Shaping a minibinder against a DUF494 family protein

The target is a DUF494 family protein from Chloroflexota, and the sequence used here may be one domain of it: MIDPITRRIIRFLTESEHLLVPIEELYHSLQSEGLLALTSEETFEQLIVTDERFEVYESLGHSDLFQPAIQAELRSRGLITGPLVMLRERGASSEEIMLDVLLHLEEMNQALETAWQLRPEGNNEIEAELLNLLMMGDILEREIRHAIQNGTVMMEFDVEGVEDTPGPEIQ

Its binding site combines helices rich in leucine and methionine, bordered by acidic side chains, with loops that offer both nonpolar surfaces and hydrogen bond partners.

The starting design is a minibinder of 79 residues in three helices: MSFERLLRFLKFFLRFNDVLLRVAEETTDEEDARRLVKLARAMFYSFQDIVRKIENNPDAFEEFFERLDELFDEFEEER

A model of the two together, with the target as the first chain:
């Protein structure tokens, strides 16, 4: 009923820790498994874009979201990247979305730690920048954790009335 | 998300990307350099994902950005 390639894409997106996955990552993953041998990345992208089961988000470097000055900055830095995809049916609560942001920040902080471990000896400018970014990354991670906790508490009050403990419970 | 808030966030993430690439340029091991370049690209994909989520859920992230604005103000003043 569903062709094997589409089934593999659905499985990848279902099992991914992230809600949005780069189509480039999907393409290379399937290629590494021996699939898509005669299919270009462009053709693969079109297969996904035309399938109603997937929702595709343009790369920010090509998006009308950014003003031309920002698009030019992204292009000048070589940051024109491919689109992201998710399963349209997967959906996510506000909490799940914020947890996914936390996961991204954790991964980014791990990347900074790797750069710290591999930093060039005797380059004070790079060392100072790494220390600043490690500090900022840690703060960002902490702030999203606080936002998640505040959202959870507010949801519990709105739905359950946490402060109204039932009297029949024996304590 | 306001344009100014998005631009500050983008500039912050570009600093992340730039520092990984600068370390990659100076590392002597080709495998380490390739690893850092791969991570730098992954960080930008992470930034894109985060921005899309914020755009689609602005109320959920408003408190986060208010605190982020305060933090960026502090770092810019101390720098």
């Amino acid at each position: 009923m569903i062709d094997p390639i589409t089934r593999r894409i659905i499985r990848f997106l279902t099992e991914s820790e992230h809600l949005l996955v780069p189509i480039e990552e999907l393409y290379h993953s399937l290629q590494s498994e021996g699939l898509l041998a005669l299919t270009s990345e462009e053709t693969f992208e079109q297969l996904i874009v035309t399938d109603e089961r997937f929702e595709v988000y343009e790369s920010l470097g090509h998006s009308d979201l950014f003003q031309p000055a920002i698009q030019a900055e992204l292009r000048s830095r070589g940051l024109i990247t491919g689109p992201l995809v998710m399963l349209r049916e997967r959906g996510a609560s506000s909490e799940e979305i914020m947890l996914d942001v936390l996961l991204h920040l954790e991964e980014m902080n791990q990347a900074l730690e790797t750069a710290w471990q591999l930093r060039p000896e005797g380059n004070n400018e790079i060392e100072a920048e790494l220390l600043n970014l490690l500090m900022m990354g840690d703060i960002l991670e902490r702030e999203i954790r606080h936002a998640i906790q505040n959202g959870t508490v507010m949801m519990e009050f709105d739905v359950e009335g946490v402060e109204d403990t039932p009297g029949p419970e024996i304590q | 998300m306001s344009f100014e808030r998005l631009l500050r966030f983008l500039k912050f993430f570009l600093r992340f990307n730039d520092v990984l690439l600068r370390v990659a340029e100076e590392t002597t091991d080709e495998e380490d350099a390739r690893r850092l370049v791969k991570l730098a690209r992954a960080m930008f994909y992470s930034f894109q994902d985060i921005v899309r989520k914020i755009e689609n859920n602005p109320d959920a992230f408003e408190e986060f950005f208010e605190r982020l604005d305060e933090l960026f103000d502090e770092f810019e003043e101390e720098r």

All structures and binding outcomes here are predictions, with no measured affinities behind them. Each mutant is made from the best design so far, called the template, and compared with it. Replacements are always in the binder, and target residues are identified as such.

What does R15K, an exchange of positive side chains in the first helix, do? It is predicted to weaken binding greatly. Arginine forms a salt bridge with target E129 and rests against target L133, whereas lysine loses the bridge and only grazes the leucine. Charge alone seems insufficient, and arginine's longer reach and broad tip probably matter.

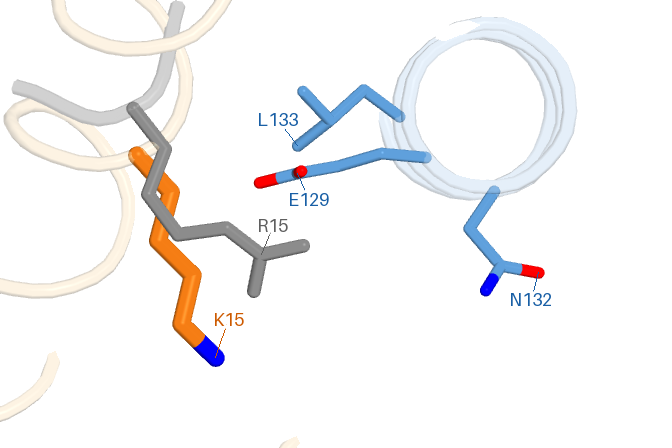
R15K beside target E129, N132 and L133, with the old side chain gray, the new one orange and target residues blue. These views use one predicted model apiece and draw its polar contacts as dashes; the text counts only contacts that most of the models share.

How do E26I in the first helix and D49N in the second fare together? The mutant ranks far lower. Isoleucine stays against target P120 but cannot keep the hydrogen bond to target N123. Asparagine removes a negative charge near target D100, yet leaves target H104 to bond with the backbone of target L20. Either lost hydrogen bond could contribute.

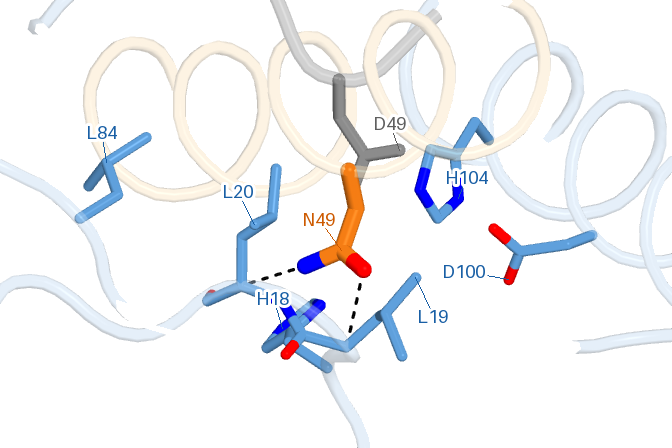
D49N with target H18, L20, D100 and H104.

What about S46T with Q48D, both in the second helix? This pair is predicted to diminish binding. Threonine still touches target H104 but loses serine's hydrogen bond to it, along with the contact with target M108. The shorter aspartate keeps bonds to the target's T81 and L60 backbone but drops the one to S59. Both replacements look conservative, and both cost a polar link.

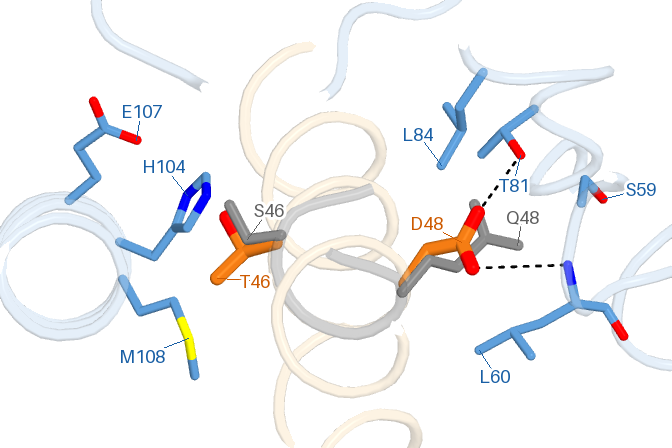
Q48D and S46T with target S59, L60, T81, H104 and M108.

How does S46Q do alone? It ranks lower than the template. Glutamine keeps the hydrogen bond to target H104 and adds one to target E107, but loses contact with target M108, as threonine did. An extra hydrogen bond is no guarantee of improvement, and small serine may simply fit better.

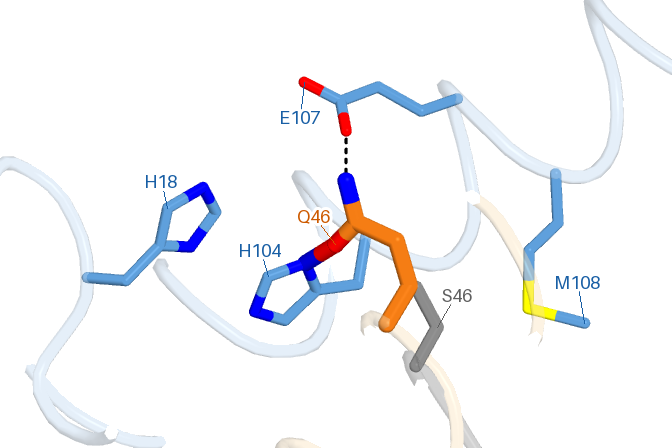
S46Q with target H104, E107 and M108.

What happens with Q48H and K53L in the second helix? Together they are predicted to strengthen binding, and the mutant becomes the template. Histidine retains the hydrogen bond to target T81, bonds to the backbone of target E58 in place of L60, and lies against target S59, L60 and L84. Leucine gives up lysine's salt bridge with target D100 but keeps its nonpolar neighbors and adds target L20. Better packing may outweigh the lost polar links, though neither replacement can be credited alone.

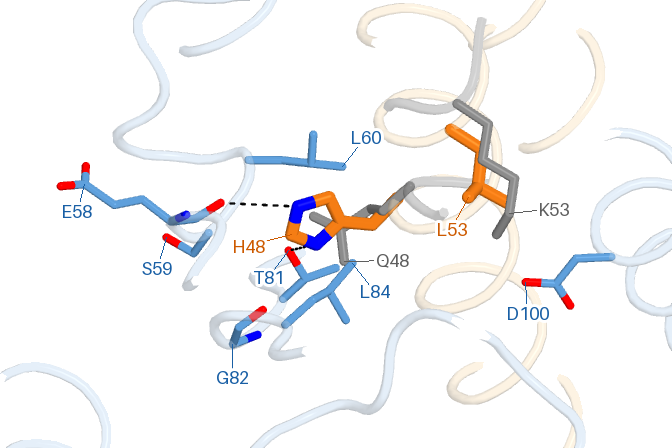
Q48H and K53L with target E58, S59, T81, L84 and D100.

What is the effect of F64H in the third helix? Predicted binding weakens. Phenylalanine lies against the target's L140, E143 and I144, while histidine leaves these and touches only A147. The smaller, more polar ring is probably a poorer match for this largely nonpolar patch.

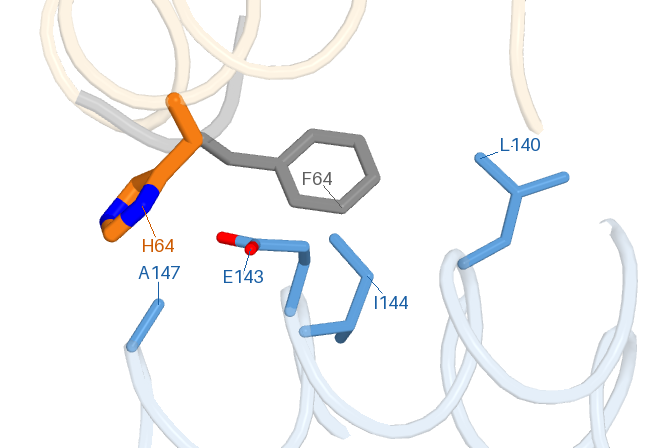
F64H with target L140, E143, I144 and A147.

How does the design respond to I50S in the second helix and F61V in the third? It ranks far lower. Isoleucine meets target V101 and H104, where serine finds no lasting partner. Phenylalanine spans the target's I97, M98, V101 and I144, while valine just brushes M98. Shrinking both side chains likely leaves the hydrophobic surface around target V101 poorly covered.

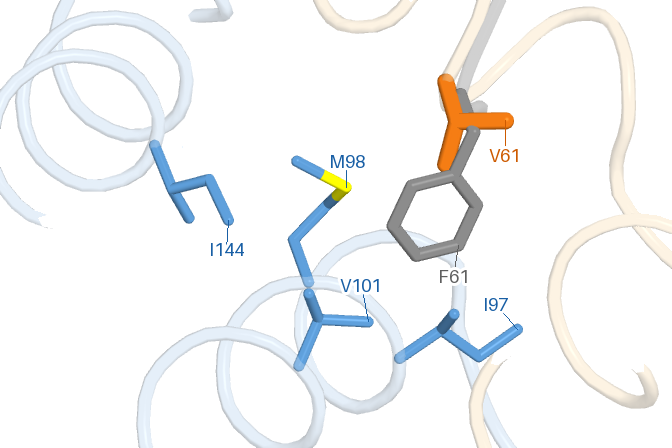
F61V with target I97, M98, V101 and I144.

What comes of R35D in the second helix with A60Y in the third? The combination is predicted to diminish binding. Aspartate reverses the charge and loses arginine's contact with target T114. Tyrosine settles against target S94, which alanine hardly reaches, but its large ring finds no other partner. Either replacement could be responsible.

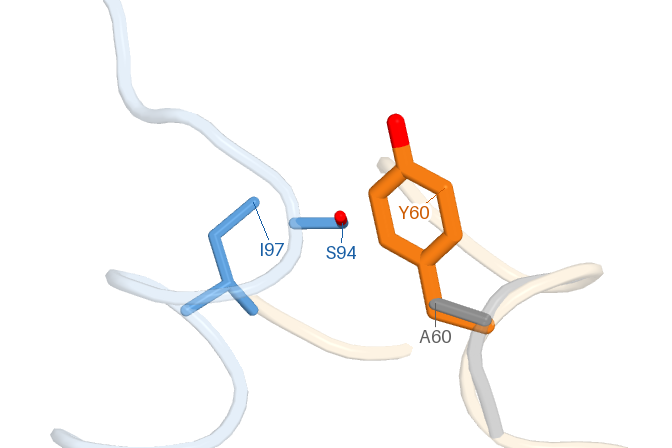
A60Y with target S94 and I97.

And N56S, at the end of the second helix, with F61H? This mutant ranks lower. Position 56 merely trades a faint contact with target Y57 for one with target I97. Histidine at 61 keeps the target's M98 but loses I97, V101 and I144. That loss is the likelier cause, although position 61 is not changed in isolation.

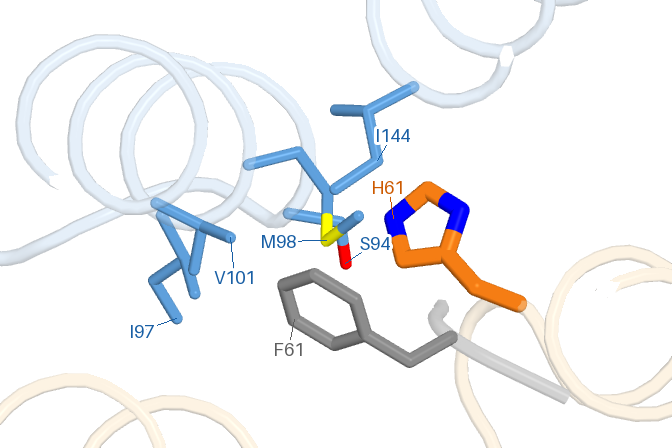
F61H with target I97, M98, V101 and I144.

What does F47K do in the middle of the second helix? It is predicted to weaken binding sharply. Both side chains touch target L60, so the direct contacts do not explain the drop. The binder's first helix loses contacts with target F66, Q67 and R77 while gaining others, suggesting that a charge here may disturb how the helices sit.

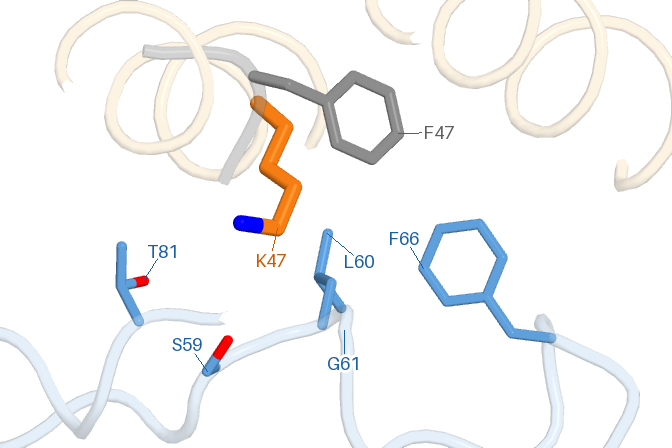
F47K with target S59, L60 and F66.

How about I50V with N57L, the latter in the loop before the third helix? Predicted binding is essentially unchanged, and the template stays. Valine preserves the contacts with target V101 and H104 that serine lost, which suggests that a slightly smaller nonpolar side chain is tolerated. Leucine keeps asparagine's contact with target I97 and adds target S94, without a net benefit for the pair.

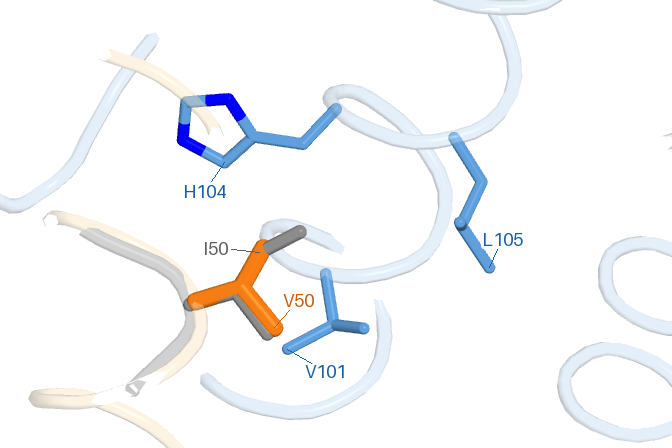
I50V with target V101, H104 and L105.

Where does D18Y in the first helix leave the design? It ranks lower. Aspartate forms a salt bridge with target R77, which tyrosine only skims. The cost may come from the lost charge pair, from a bulky ring with little to rest on, or from both.

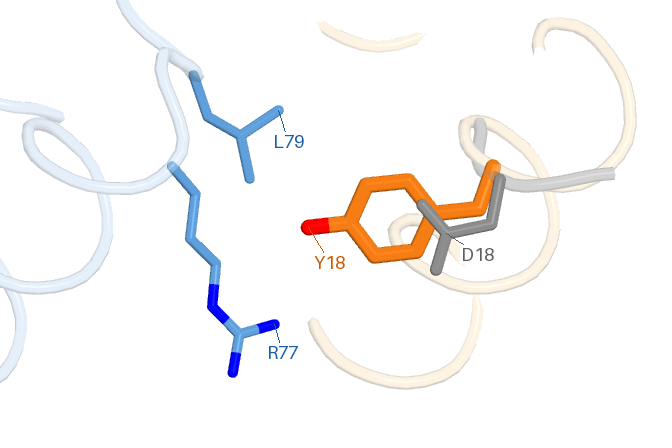
D18Y with target R77 and L79.

What does L6F do near the start of the first helix? It is predicted to boost binding and is carried into the template. Leucine touches target F66 and I70, while phenylalanine lies against target L65 and F66. The broader aromatic ring plausibly suits this nonpolar stretch of loop, though contacts also shift elsewhere in the interface.

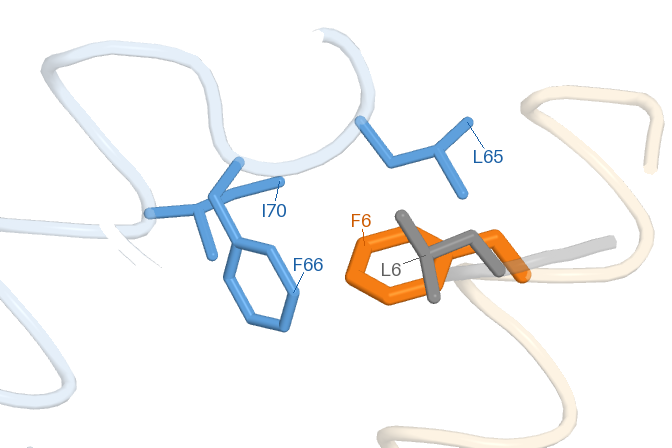
L6F with target L65, F66 and I70.

How does L10A, one helical turn along, compare? The replacement is predicted to diminish binding. Leucine only grazes target I70 and L74, and alanine only grazes target F66, so direct contacts explain little. Binder F3 and L14 lose their respective contacts with target I70 and R77, hinting that leucine helps position its neighbors.

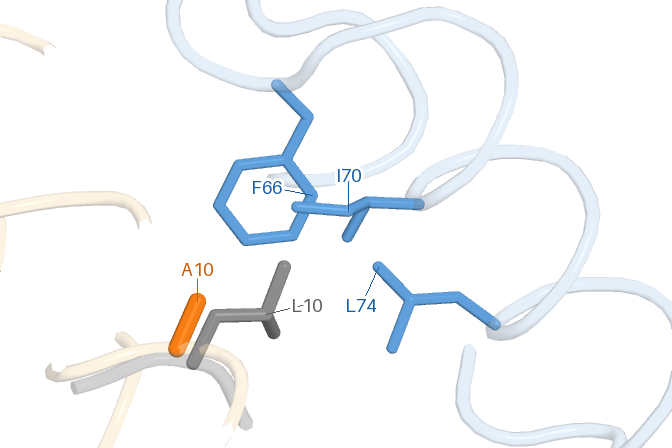
L10A with target F66, I70 and L74.

What follows from H48Q together with L53A? The mutant ranks lower. Glutamine returns to position 48 without its earlier hydrogen bonds, touching only target S59 and losing histidine's bond to target T81. Alanine scarcely reaches target I97 and V101, where leucine covers both, plus target L20 and D100. Both positions lose packing, so their shares cannot be separated.

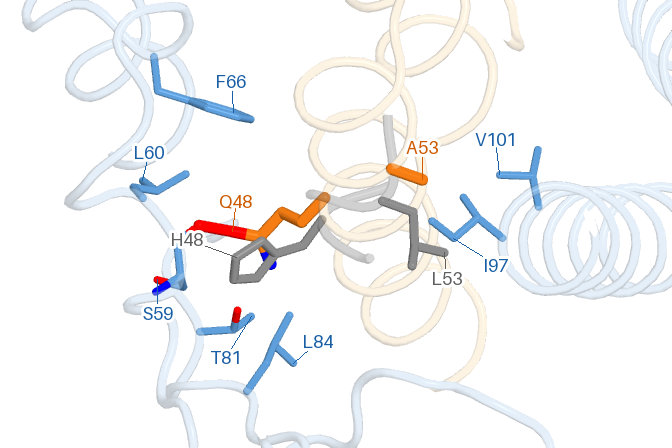
H48Q and L53A with target S59, T81, I97 and V101.

What about D18N with M43A in the second helix? The ranking holds about level, and the template is kept. Asparagine loses the salt bridge with target R77, while alanine keeps methionine's contact with target M108 but not with target A111. The bridge therefore appears dispensable, and the cost of D18Y may owe more to tyrosine's bulk.

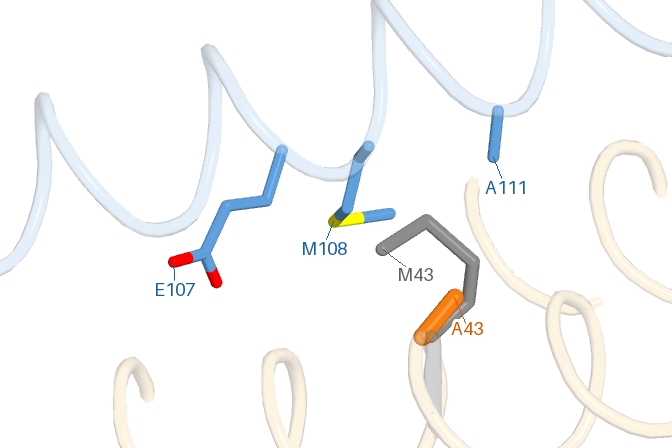
M43A with target M108 and A111.

How do D49I and R52Q in the second helix fare? They are predicted to strengthen binding, and both enter the template. Isoleucine gives up aspartate's hydrogen bond to target H104 but nestles among the target's L20, P22, L84 and H104. Glutamine exchanges arginine's bonds to the backbone of target E58 and S59 for contacts with target L20 and Y57. Covering nonpolar surface and removing a negative charge near target D100 may both help, but the gain belongs to the pair.

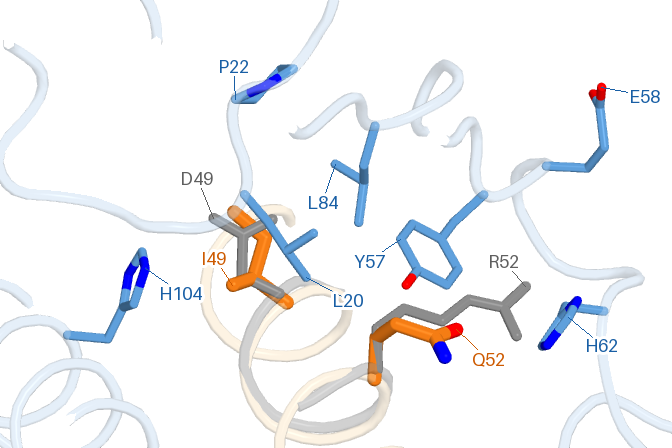
R52Q and D49I with target L20, P22, Y57, L84 and H104.

What happens when R22E in the first helix accompanies M43L? Predicted binding diminishes greatly. Glutamate loses arginine's salt bridge with target E125 and most of its contact with target I126, bringing a negative charge to an acidic edge. Leucine keeps target M108 and loses target A111, as alanine did without an overall penalty. The charge reversal is thus the likelier cause, though it is not tested alone.

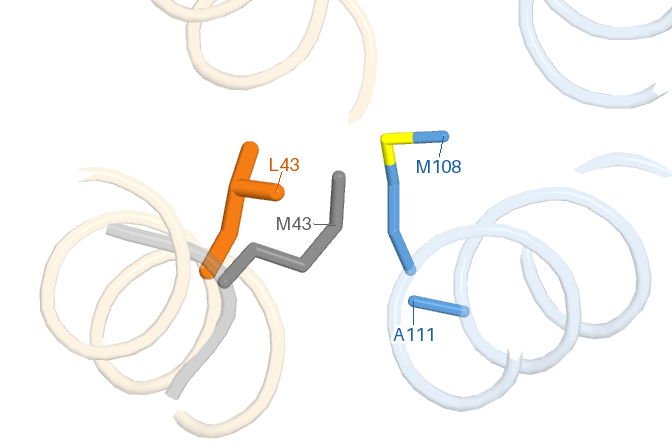
M43L with target M108 and A111.

The best design carries L6F, Q48H, D49I, R52Q and K53L. It ranks far higher than the start, and its interface is predicted with confidence. Its sequence is: MSFERFLRFLKFFLRFNDVLLRVAEETTDEEDARRLVKLARAMFYSFHIIVQLIENNPDAFEEFFERLDELFDEFEEER

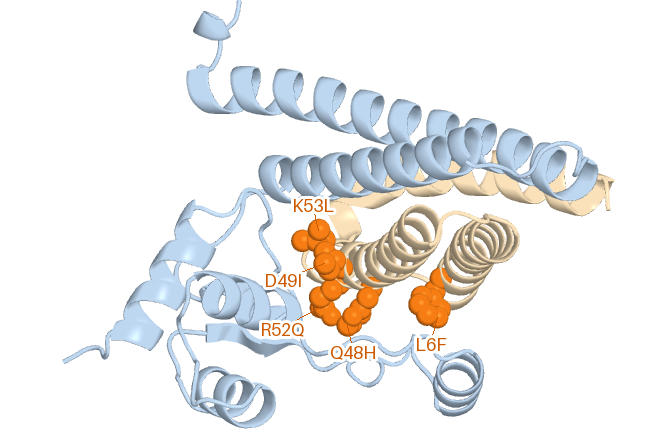
The whole final complex, with the target pale blue, the binder pale orange and side chains that differ from the start as orange spheres.

For this target, the predictions favor broad nonpolar coverage from all three binder helices. Against the target's helices, that means phenylalanine at binder position 64 and probably 61, with isoleucine or valine at 50. Against its loops, they favor phenylalanine at 6 and 47, supported by leucine at 10, along with two pairs judged only together: H48 with L53, and I49 with Q52. Binder F12, F16, F44 and Y45 also sit in the modelled interface, but their roles are untested.

The favored polar side chains are specific. Arginine at binder position 15, and probably at 22, complements the target's acidic E129 and E125, while small serine at 46 hydrogen bonds to target H104. Binder positions 18 and 43 appear more forgiving, although tyrosine at 18 is disfavored. The predictions argue against shrinking the main hydrophobic side chains substantially or making them polar, putting lysine at 47, facing the acidic edge with another acid, and assuming that lysine can stand in for arginine at 15.